The target was a DUF6998 domain-containing protein from Alphaproteobacteria.

Target sequence: MAIADELRRRGITRSHNSPTGDLAEYLFCRAYDWQQAPNSEKSFDATMPTGEKVQIKACRLAHGKTSRQLSAIRNLESGAFQWLGGILFSHDYQVLKAALIPLVFVLTHATRSKHTNSRTFHLRDAVWDDPTVRDVTDDIRAARADIDGDTV

Starting minibinder sequence: SEEARREYVREVLEEFVEEYREPGYEEDFEAYSEALRLFNRTRDIERTARLLEELGYDFRSFLEGLD

Co-folded model of the target and the binder:
Amino acid sequence: MAIADELRRRGITRSHNSPTGDLAEYLFCRAYDWQQAPNSEKSFDATMPTGEKVQIKACRLAHGKTSRQLSAIRNLESGAFQWLGGILFSHDYQVLKAALIPLVFVLTHATRSKHTNSRTFHLRDAVWDDPTVRDVTDDIRAARADIDGDTV
Amino acid sequence: SEEARREYVREVLEEFVEEYREPGYEEDFEAYSEALRLFNRTRDIERTARLLEELGYDFRSFLEGLD
Repeated sequence: MAIADELRRRGITRSHNSPTGDLAEYLFCRAYDWQQAPNSEKSFDATMPTGEKVQIKACRLAHGKTSRQLSAIRNLESGAFQWLGGILFSHDYQVLKAALIPLVFVLTHATRSKHTNSRTFHLRDAVWDDPTVRDVTDDIRAARADIDGDTV
Repeated sequence: SEEARREYVREVLEEFVEEYREPGYEEDFEAYSEALRLFNRTRDIERTARLLEELGYDFRSFLEGLD
């Protein structure tokens, strides 16, 4: 996991336990001037300048795999956030696709996981077909490319 | 306890294996089935989570409400 180690060394990701999620939060907040929530906040990951709240999730496609399962989604029914920010990464952490997904879409399509008290959601290509979903791929790719330019 | 934590992890793996038996989830089914086999053999939460991470799954995120 050489790229995950490099991201941690540069302070882009903050832990070894979820480099995929930490990178996703970093990229969204870098792309859009969002305020990242403190670690104690359980209900959302970032605040837009409008005051809207975002929970941020990501999926990494391992080499030869096509599954799009995101990390666990919690507090979906509380009304604490209005958007799900999703990033699909390649195995080497390049940005393949990214979306801002309204909460109502997530409520309609996420599956309840009983034992984990969470929802599962697959970031499939069809998500981008919904007219309420904002395709933010180019913005997130630009933020990802900026990380490579920042190394010097 | 550590035994309760391991039993919880096994239950979560079994839930996902059963959920992903559905058509269209073949890769998820195979990944979680492999993870369940590894966990049944080793009872090692960390190794199981690392296997799933290498397959592209953030299994630890589902374990936040542990007991």

All structures described here were modelled, and all binding outcomes were predicted from those models rather than measured.

## Variant 1: Y8F/E15Q/F62W

In the starting design, the first baseline, binder Y8 hydrogen-bonded to the backbone of target H115, and binder E15 to target S113, H115 and the K114–H115 backbone. Binder F62 lay against target Q69, S71, A72, T116 and T120. With Y8F/E15Q/F62W, predicted binding moved sharply downward, and the baseline was kept.

F8 lacked the hydroxyl for its hydrogen bond, Q15 retained only part of the glutamate's network, and W62 shifted toward target S118 and R119, away from Q69 and S71. Any of these could have contributed.

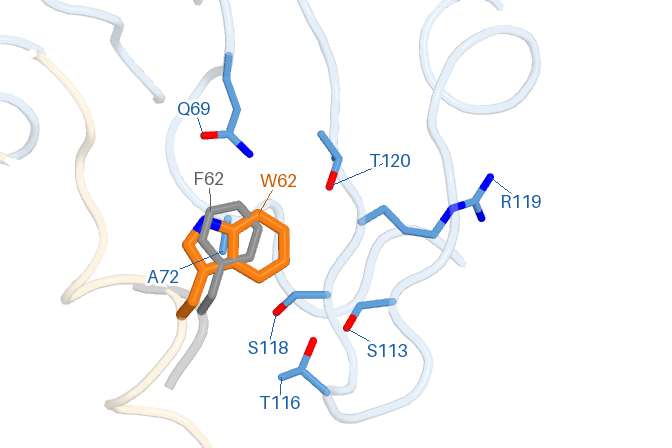
Binder change F62W near target Q69, A72, S118, R119 and T120, with the old side chain gray, the new one orange and target residues blue. These views use one predicted model apiece and draw its polar contacts as dashes; a bond that most other predictions lack is treated as absent in the text.

## Variant 2: E19R/D28S/L63F

Binder D28, in the second helix, hydrogen-bonded to target S67 and H122, while binder E19 and L63 only grazed target T111 and R74, respectively. The predicted verdict on E19R/D28S/L63F was a large loss.

The variant could not be placed reliably on the target. Serine may have been too short to replace the aspartate's bonds, although the other changes could equally have been responsible.

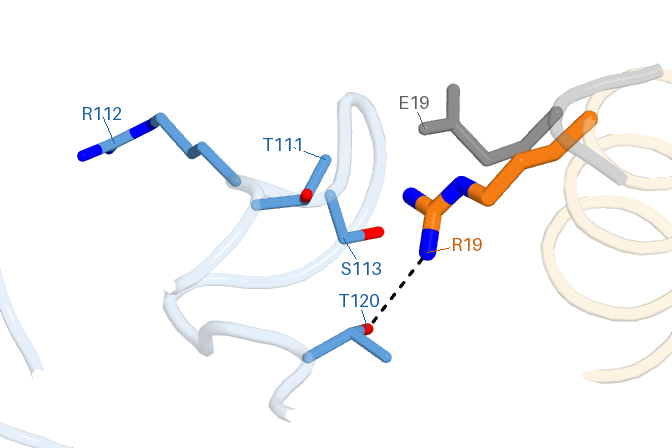
Binder change E19R beside target T111, R112, S113 and T120.

## Variant 3: E54Q/Y57A/E64L

Binder Y57, in a loop, rested on target S67 and Q69 and hydrogen-bonded to S67. Binder E54 and E64 made marginal contact with target A62 and R74, respectively. Judged against the baseline, E54Q/Y57A/E64L conferred weaker predicted binding.

A57 scarcely reached the tyrosine's partners, and Q54 and L64 made no lasting contact. The binder shifted, and its Y8 and E11 lost interactions with target H115. Removing the aromatic ring was a plausible, though untested, cause.

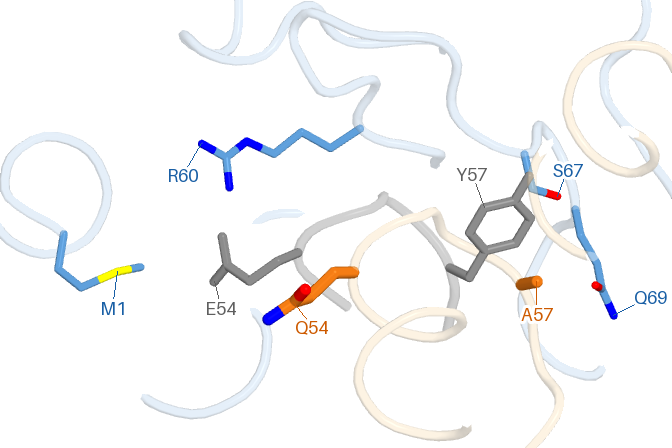
Binder changes Y57A and E54Q, with target R60, S67 and Q69.

## Variant 4: E15M/E27K/Y32F

Binder E15 engaged target S113–H115, binder E27 touched target K65 and hydrogen-bonded to T66, and binder Y32 hydrogen-bonded to target Q69. Under E15M/E27K/Y32F, predicted binding fell steeply.

All three positions lost their hydrogen bonds. M15 merely leaned on target H115, K27 touched target G64, and F32 had no stable partner. The combined loss of polar contacts probably mattered, as might a positive charge placed near target K65.

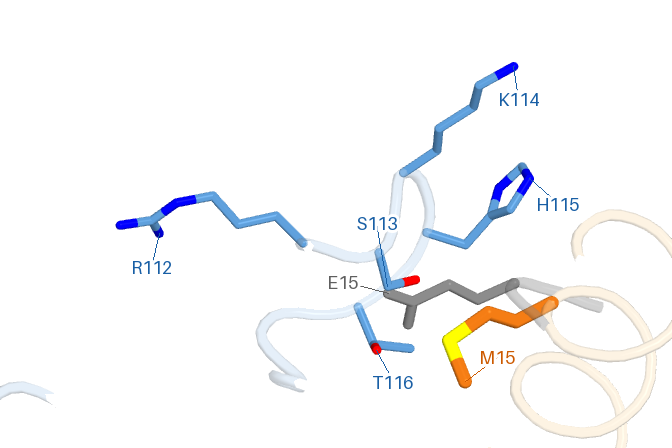
Binder change E15M beside target S113, K114, H115 and T116.

## Variant 5: F16Y/Y20W/E64M

In the binder's first helix, F16 contacted target T120, and Y20 lay against target H122 while hydrogen-bonding to Q69. Binder E64 brushed target R74. F16Y/Y20W/E64M was assessed as a large loss in predicted binding.

No dependable complex emerged. Enlarging two aromatic residues on neighbouring helical turns may have crowded the interface, but there were no contacts to confirm this.

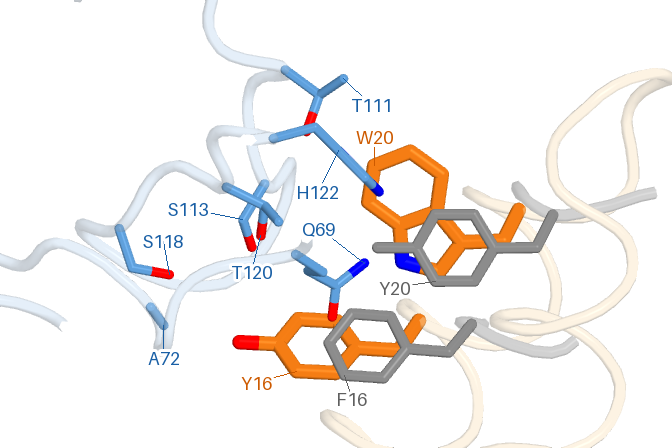
Binder changes Y20W and F16Y, with target Q69, S113, T120 and H122.

## Variant 6: E15L/Y32N/E53R

Binder E15 and Y32 supplied hydrogen bonds to target S113–H115 and Q69, respectively, whereas binder E53 only just reached target N17. Relative to the baseline, E15L/Y32N/E53R conferred much poorer predicted binding.

The bound position was uncertain. Leucine cannot hydrogen-bond through its side chain, and asparagine has far less reach than tyrosine, so two polar attachments may have been lost together.

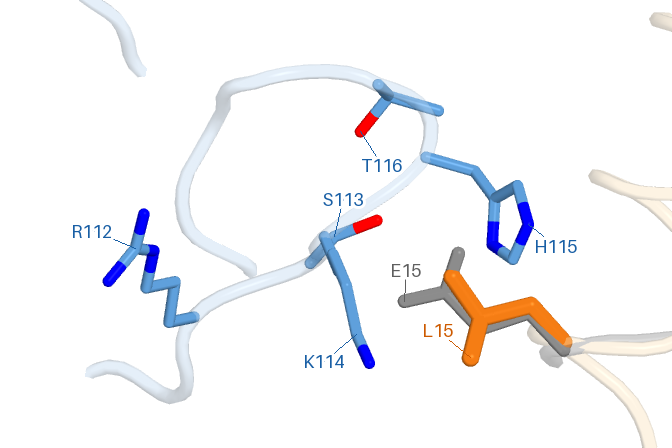
Binder change E15L near target S113, K114 and H115, with the variant laid onto the earlier design's pose.

## Variant 7: E15I/S61D/F62V

Binder E15 held target S113–H115. Near the binder's C-terminus, S61 touched target S71 and hydrogen-bonded to the A72 backbone, F62 covered the surface around target A72, and both bonded to target R74 through their backbones. For E15I/S61D/F62V, the predicted direction was strongly downward.

The modelling gave no trustworthy arrangement. Isoleucine could not have supplied the glutamate's bonds, and valine offered much less surface than phenylalanine, so two separate sites were probably weakened.

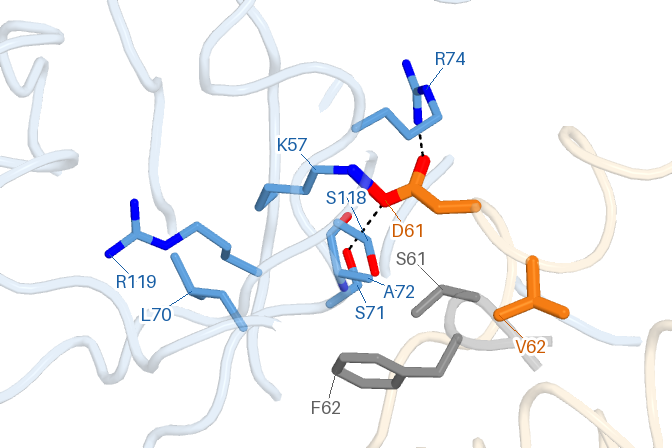
Binder changes S61D and F62V, with target L70, S71, A72 and R74.

## Variant 8: Y32W

Binder Y32, in the second helix, both rested against and hydrogen-bonded to target Q69. The verdict on Y32W alone was a large predicted loss.

This single change left the binder without a reliable placement. Tryptophan is bulkier and lacks the hydroxyl, which suggested that the site required tyrosine's particular shape and polar tip. The earlier variants carrying F32 and N32 were consistent with that reading.

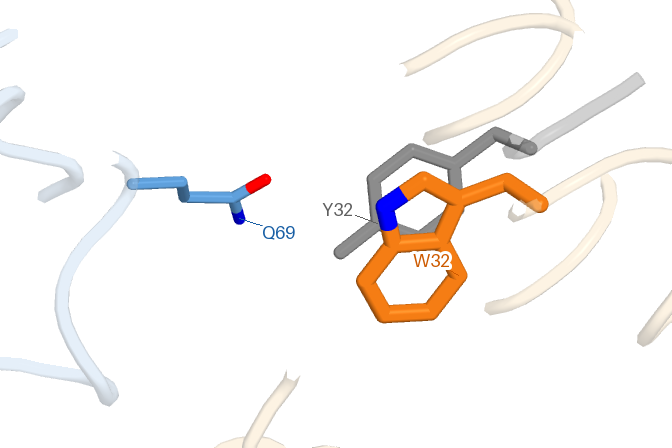
Binder change Y32W beside target Q69.

## Variant 9: Y20E

Binder Y20 hydrogen-bonded to target Q69 and laid its ring against target H122. Compared with the baseline, Y20E conferred diminished predicted binding.

E20 hydrogen-bonded to both residues but no longer packed against H122, and binder F62 lost contact with target Q69 and T116. A ring of suitable size therefore appeared more valuable here than an additional hydrogen bond.

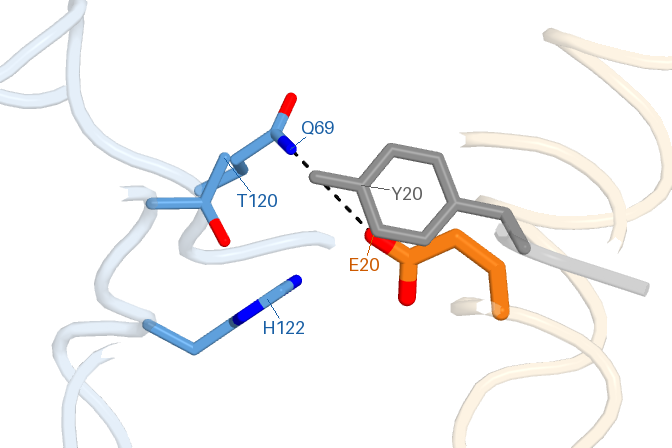
Binder change Y20E, with target Q69, T120 and H122.

## Variant 10: E19I

Binder E19, in the first helix, made only glancing contact with T111 on a target strand. With E19I, predicted binding moved upward, and this variant became the baseline.

I19 settled against T111, while binder F16 gained contact with target S113 and binder D28 with target H122. The branched hydrocarbon probably suited the threonine's methyl group better than a carboxylate, which is costly to withdraw from water.

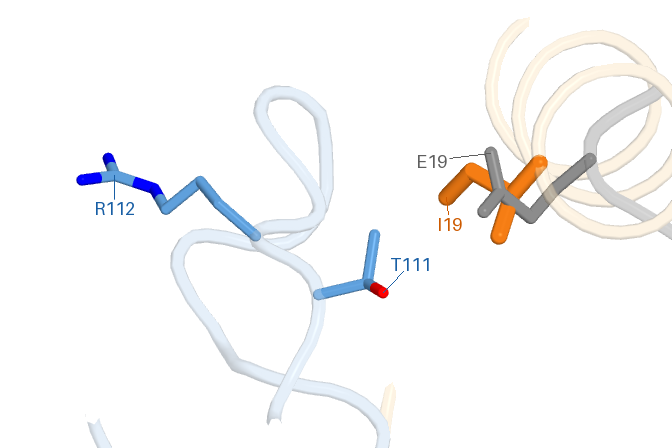
Binder change E19I beside target T111 and R112.

## Variant 11: E15Q/E27D/F62Y

In the new baseline, binder E15 hydrogen-bonded to target S113–H115, binder E27 lay along target K65–S67, and binder F62 contacted target Q69, S71, A72, T116 and T120. E15Q/E27D/F62Y registered as a loss in predicted binding and was not retained.

Q15 lost the bond to the target H115 side chain. The shorter D27 kept its bonds to target T66 but gave up the packing and the S67 backbone bond. Y62 preserved the ring's contacts and added hydrogen bonds to target T120 and the L70 backbone, so the acidic positions seemed the likelier source of the decline.

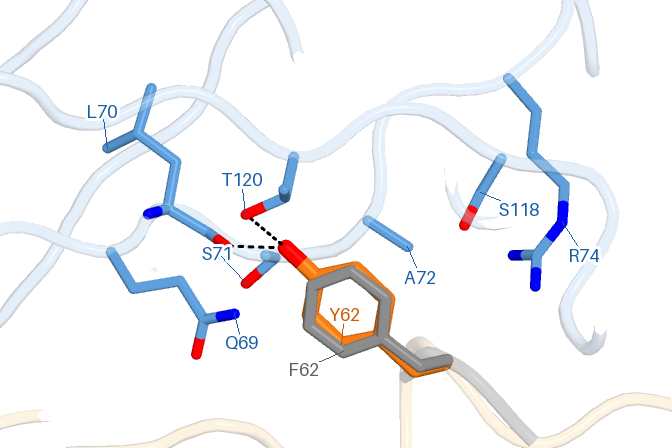
Binder change F62Y, with target Q69, L70, S71, A72 and T120.

## Variant 12: Y8S/F62L/L63M

Binder Y8 rested on target H115 and bonded to its backbone, binder F62 spanned the surface between target Q69 and T120, and binder L63 skimmed target R74. Set against the baseline, Y8S/F62L/L63M conferred reduced predicted binding.

S8 and M63 had no persistent partners. L62 retained target A72, T116 and the backbone bond to R74, but lost Q69, S71 and T120. Replacing two rings with smaller side chains probably left too little surface in contact.

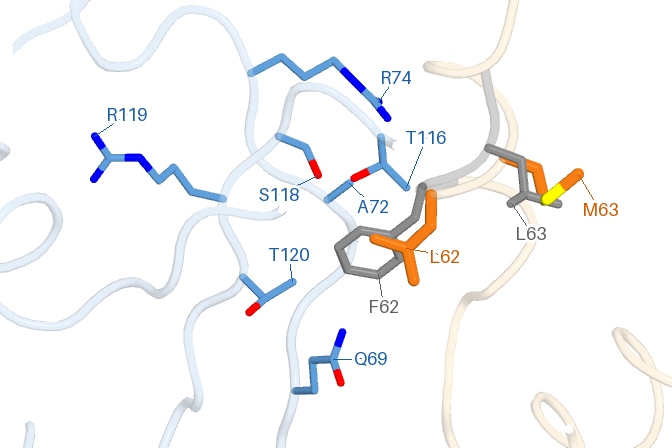
Binder changes F62L and L63M, with target Q69, A72, R74, T116 and T120.

## Variant 13: Y20F/D58E/F62Y

Binder Y20 bonded to target Q69 and touched H122, binder D58 touched and bonded to target S71, and binder F62 packed broadly around target A72 without side-chain hydrogen bonds. Y20F/D58E/F62Y shifted predicted binding upward, and all three changes joined E19I in the baseline.

F20 gave up its hydrogen bond but lay against target Q69, T120 and H122, while E58 kept only its packing on S71. Y62 maintained the ring's contacts and hydrogen-bonded to target Q69, T120 and the L70 backbone. The two rings may have complemented each other, with Y62 taking over the bond to Q69. No change was isolated, however, and F62Y had also appeared in the less favorable variant 11.

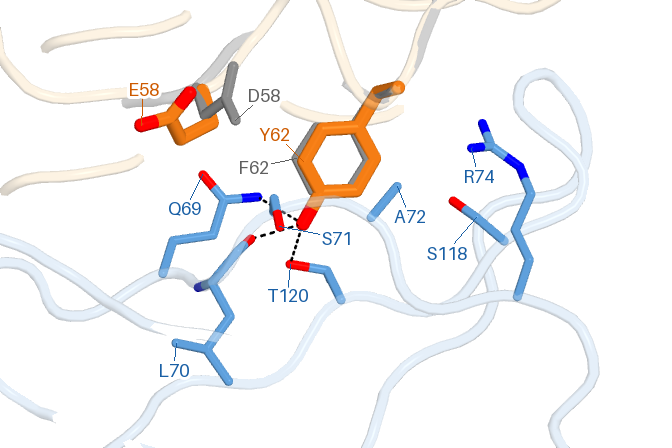
Binder changes F62Y and D58E, with target Q69, L70, S71, A72 and T120.

## Variant 14: E11R/A49L/E53D

Binder E11 leaned on target H115, whereas A49 and E53, in the binder's third helix, had no regular contact with the target. The predicted verdict on E11R/A49L/E53D was neutral, and the baseline stood.

R11 still touched H115, and L49 and D53 remained unengaged. Binder Y8 and E15 each lost a hydrogen bond to H115, while binder Y57 gained contact with target K65. The contacts did not explain why these losses carried no evident cost.

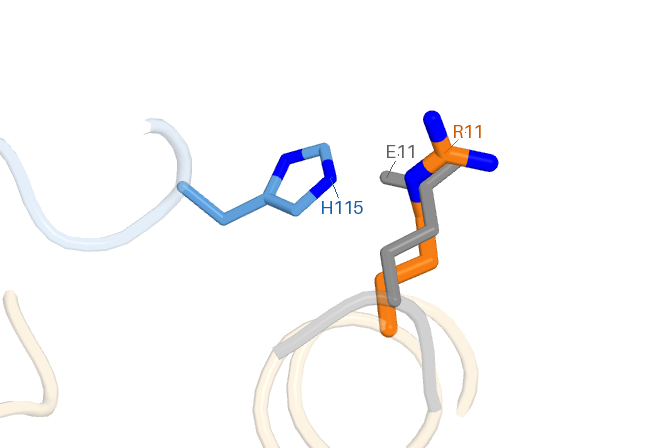
Binder change E11R beside target H115.

## Variant 15: E15R

Binder E15 hydrogen-bonded to the side chains of target S113 and H115 and to the backbone of K114 and H115. Judged against the baseline, E15R conferred weaker predicted binding.

R15 turned to target T116 and S118, and binder Y8, E11 and V12 lost interactions with target H115 or T116. A carboxylate can accept bonds from several backbone amides and side chains at once, whereas arginine is a donor. This probably explained the decline, and it agreed with the poorer predictions for every variant carrying Q, M, L or I here.

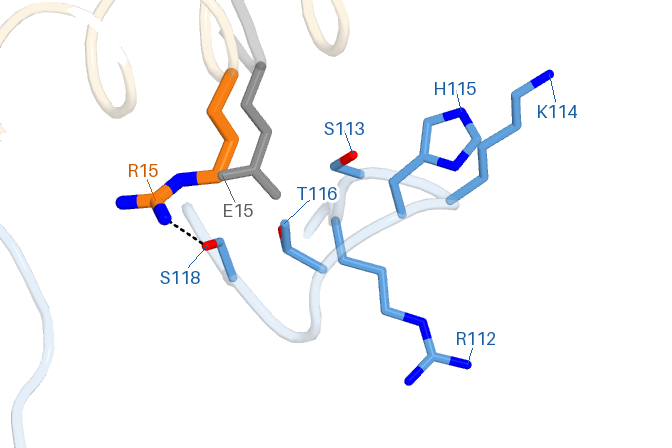
Binder change E15R, with target S113, K114, H115, T116 and S118.

## Variant 16: E11R

Binder E11 touched target H115 without hydrogen-bonding to it. With E11R alone, predicted binding moved in neither direction appreciably, and the change was not adopted.

R11 made the same contact. The interaction probably relied on the aliphatic stretch common to both side chains, leaving the charge unimportant.

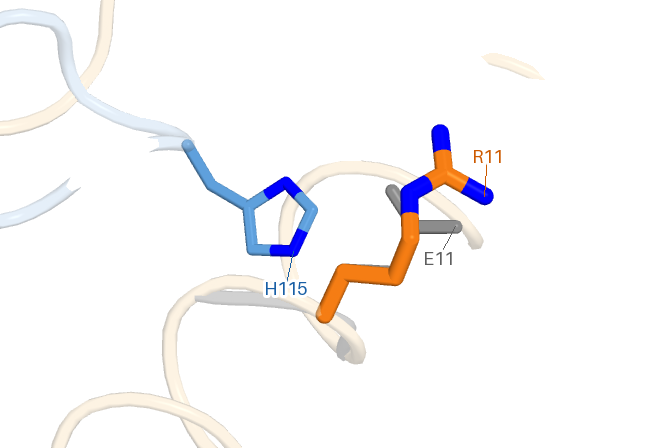
Binder change E11R beside target H115, with the old binder laid onto the new pose.

## Variant 17: A49L

Binder A49, in the third helix, had no consistent partner on the target. A49L was rated neutral for predicted binding, leaving the baseline in place.

L49 likewise made no lasting contact, so its added bulk presumably had nothing to engage. A few contacts elsewhere changed, including loss of the bond from binder Y57 to target S67, without a clear net effect.

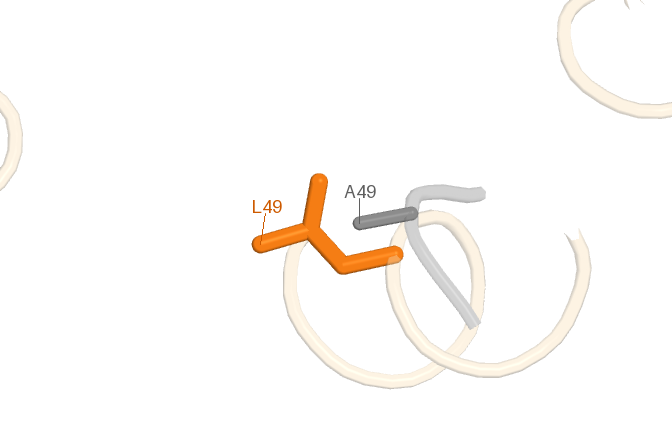
Binder change A49L, with no target residue close enough to be drawn.

## The final design and the target's preferences

The best design was variant 13, which carried E19I/Y20F/D58E/F62Y. Its interface was modelled with confidence, and its predicted binding was far better than that of the starting design.

Final sequence: SEEARREYVREVLEEFVEIFREPGYEEDFEAYSEALRLFNRTRDIERTARLLEELGYEFRSYLEGLD

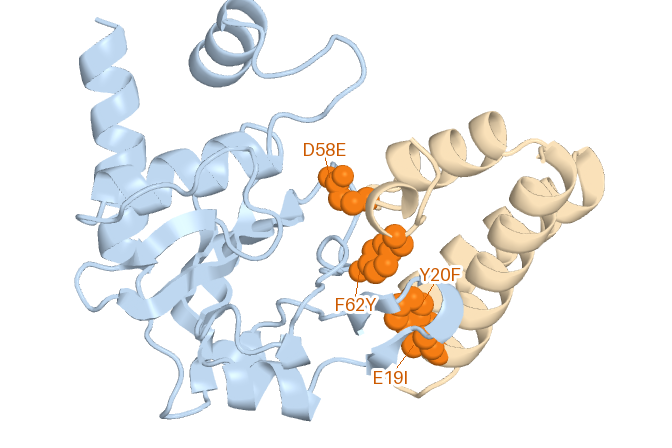
The final complex, with the target pale blue, the binder pale orange and the side chains that differ from the start shown as orange spheres.

The predictions favored a binder that combined well-placed polar groups with close packing. Single changes supported glutamate at binder position 15 for target S113–H115, tyrosine at 32 for target Q69, isoleucine at 19 for target T111, and a ring rather than glutamate at 20 for target H122. The best combination paired binder F20 with Y62, whose ring covered the surface around target A72 and whose hydroxyl bonded to Q69, L70 and T120.

Evidence from combined changes, which was less direct, favored keeping binder Y8 against target H115, Y57 against target S67 and Q69, the acidic E27 and D28 against target T66, S67 and H122, and S61 beside target S71 and A72. Binder positions 11 and 49 tolerated arginine and leucine, respectively, without benefit. The predictions argued against replacing binder E15, introducing tryptophan at 20, 32 or 62, and exchanging the interface rings for smaller side chains.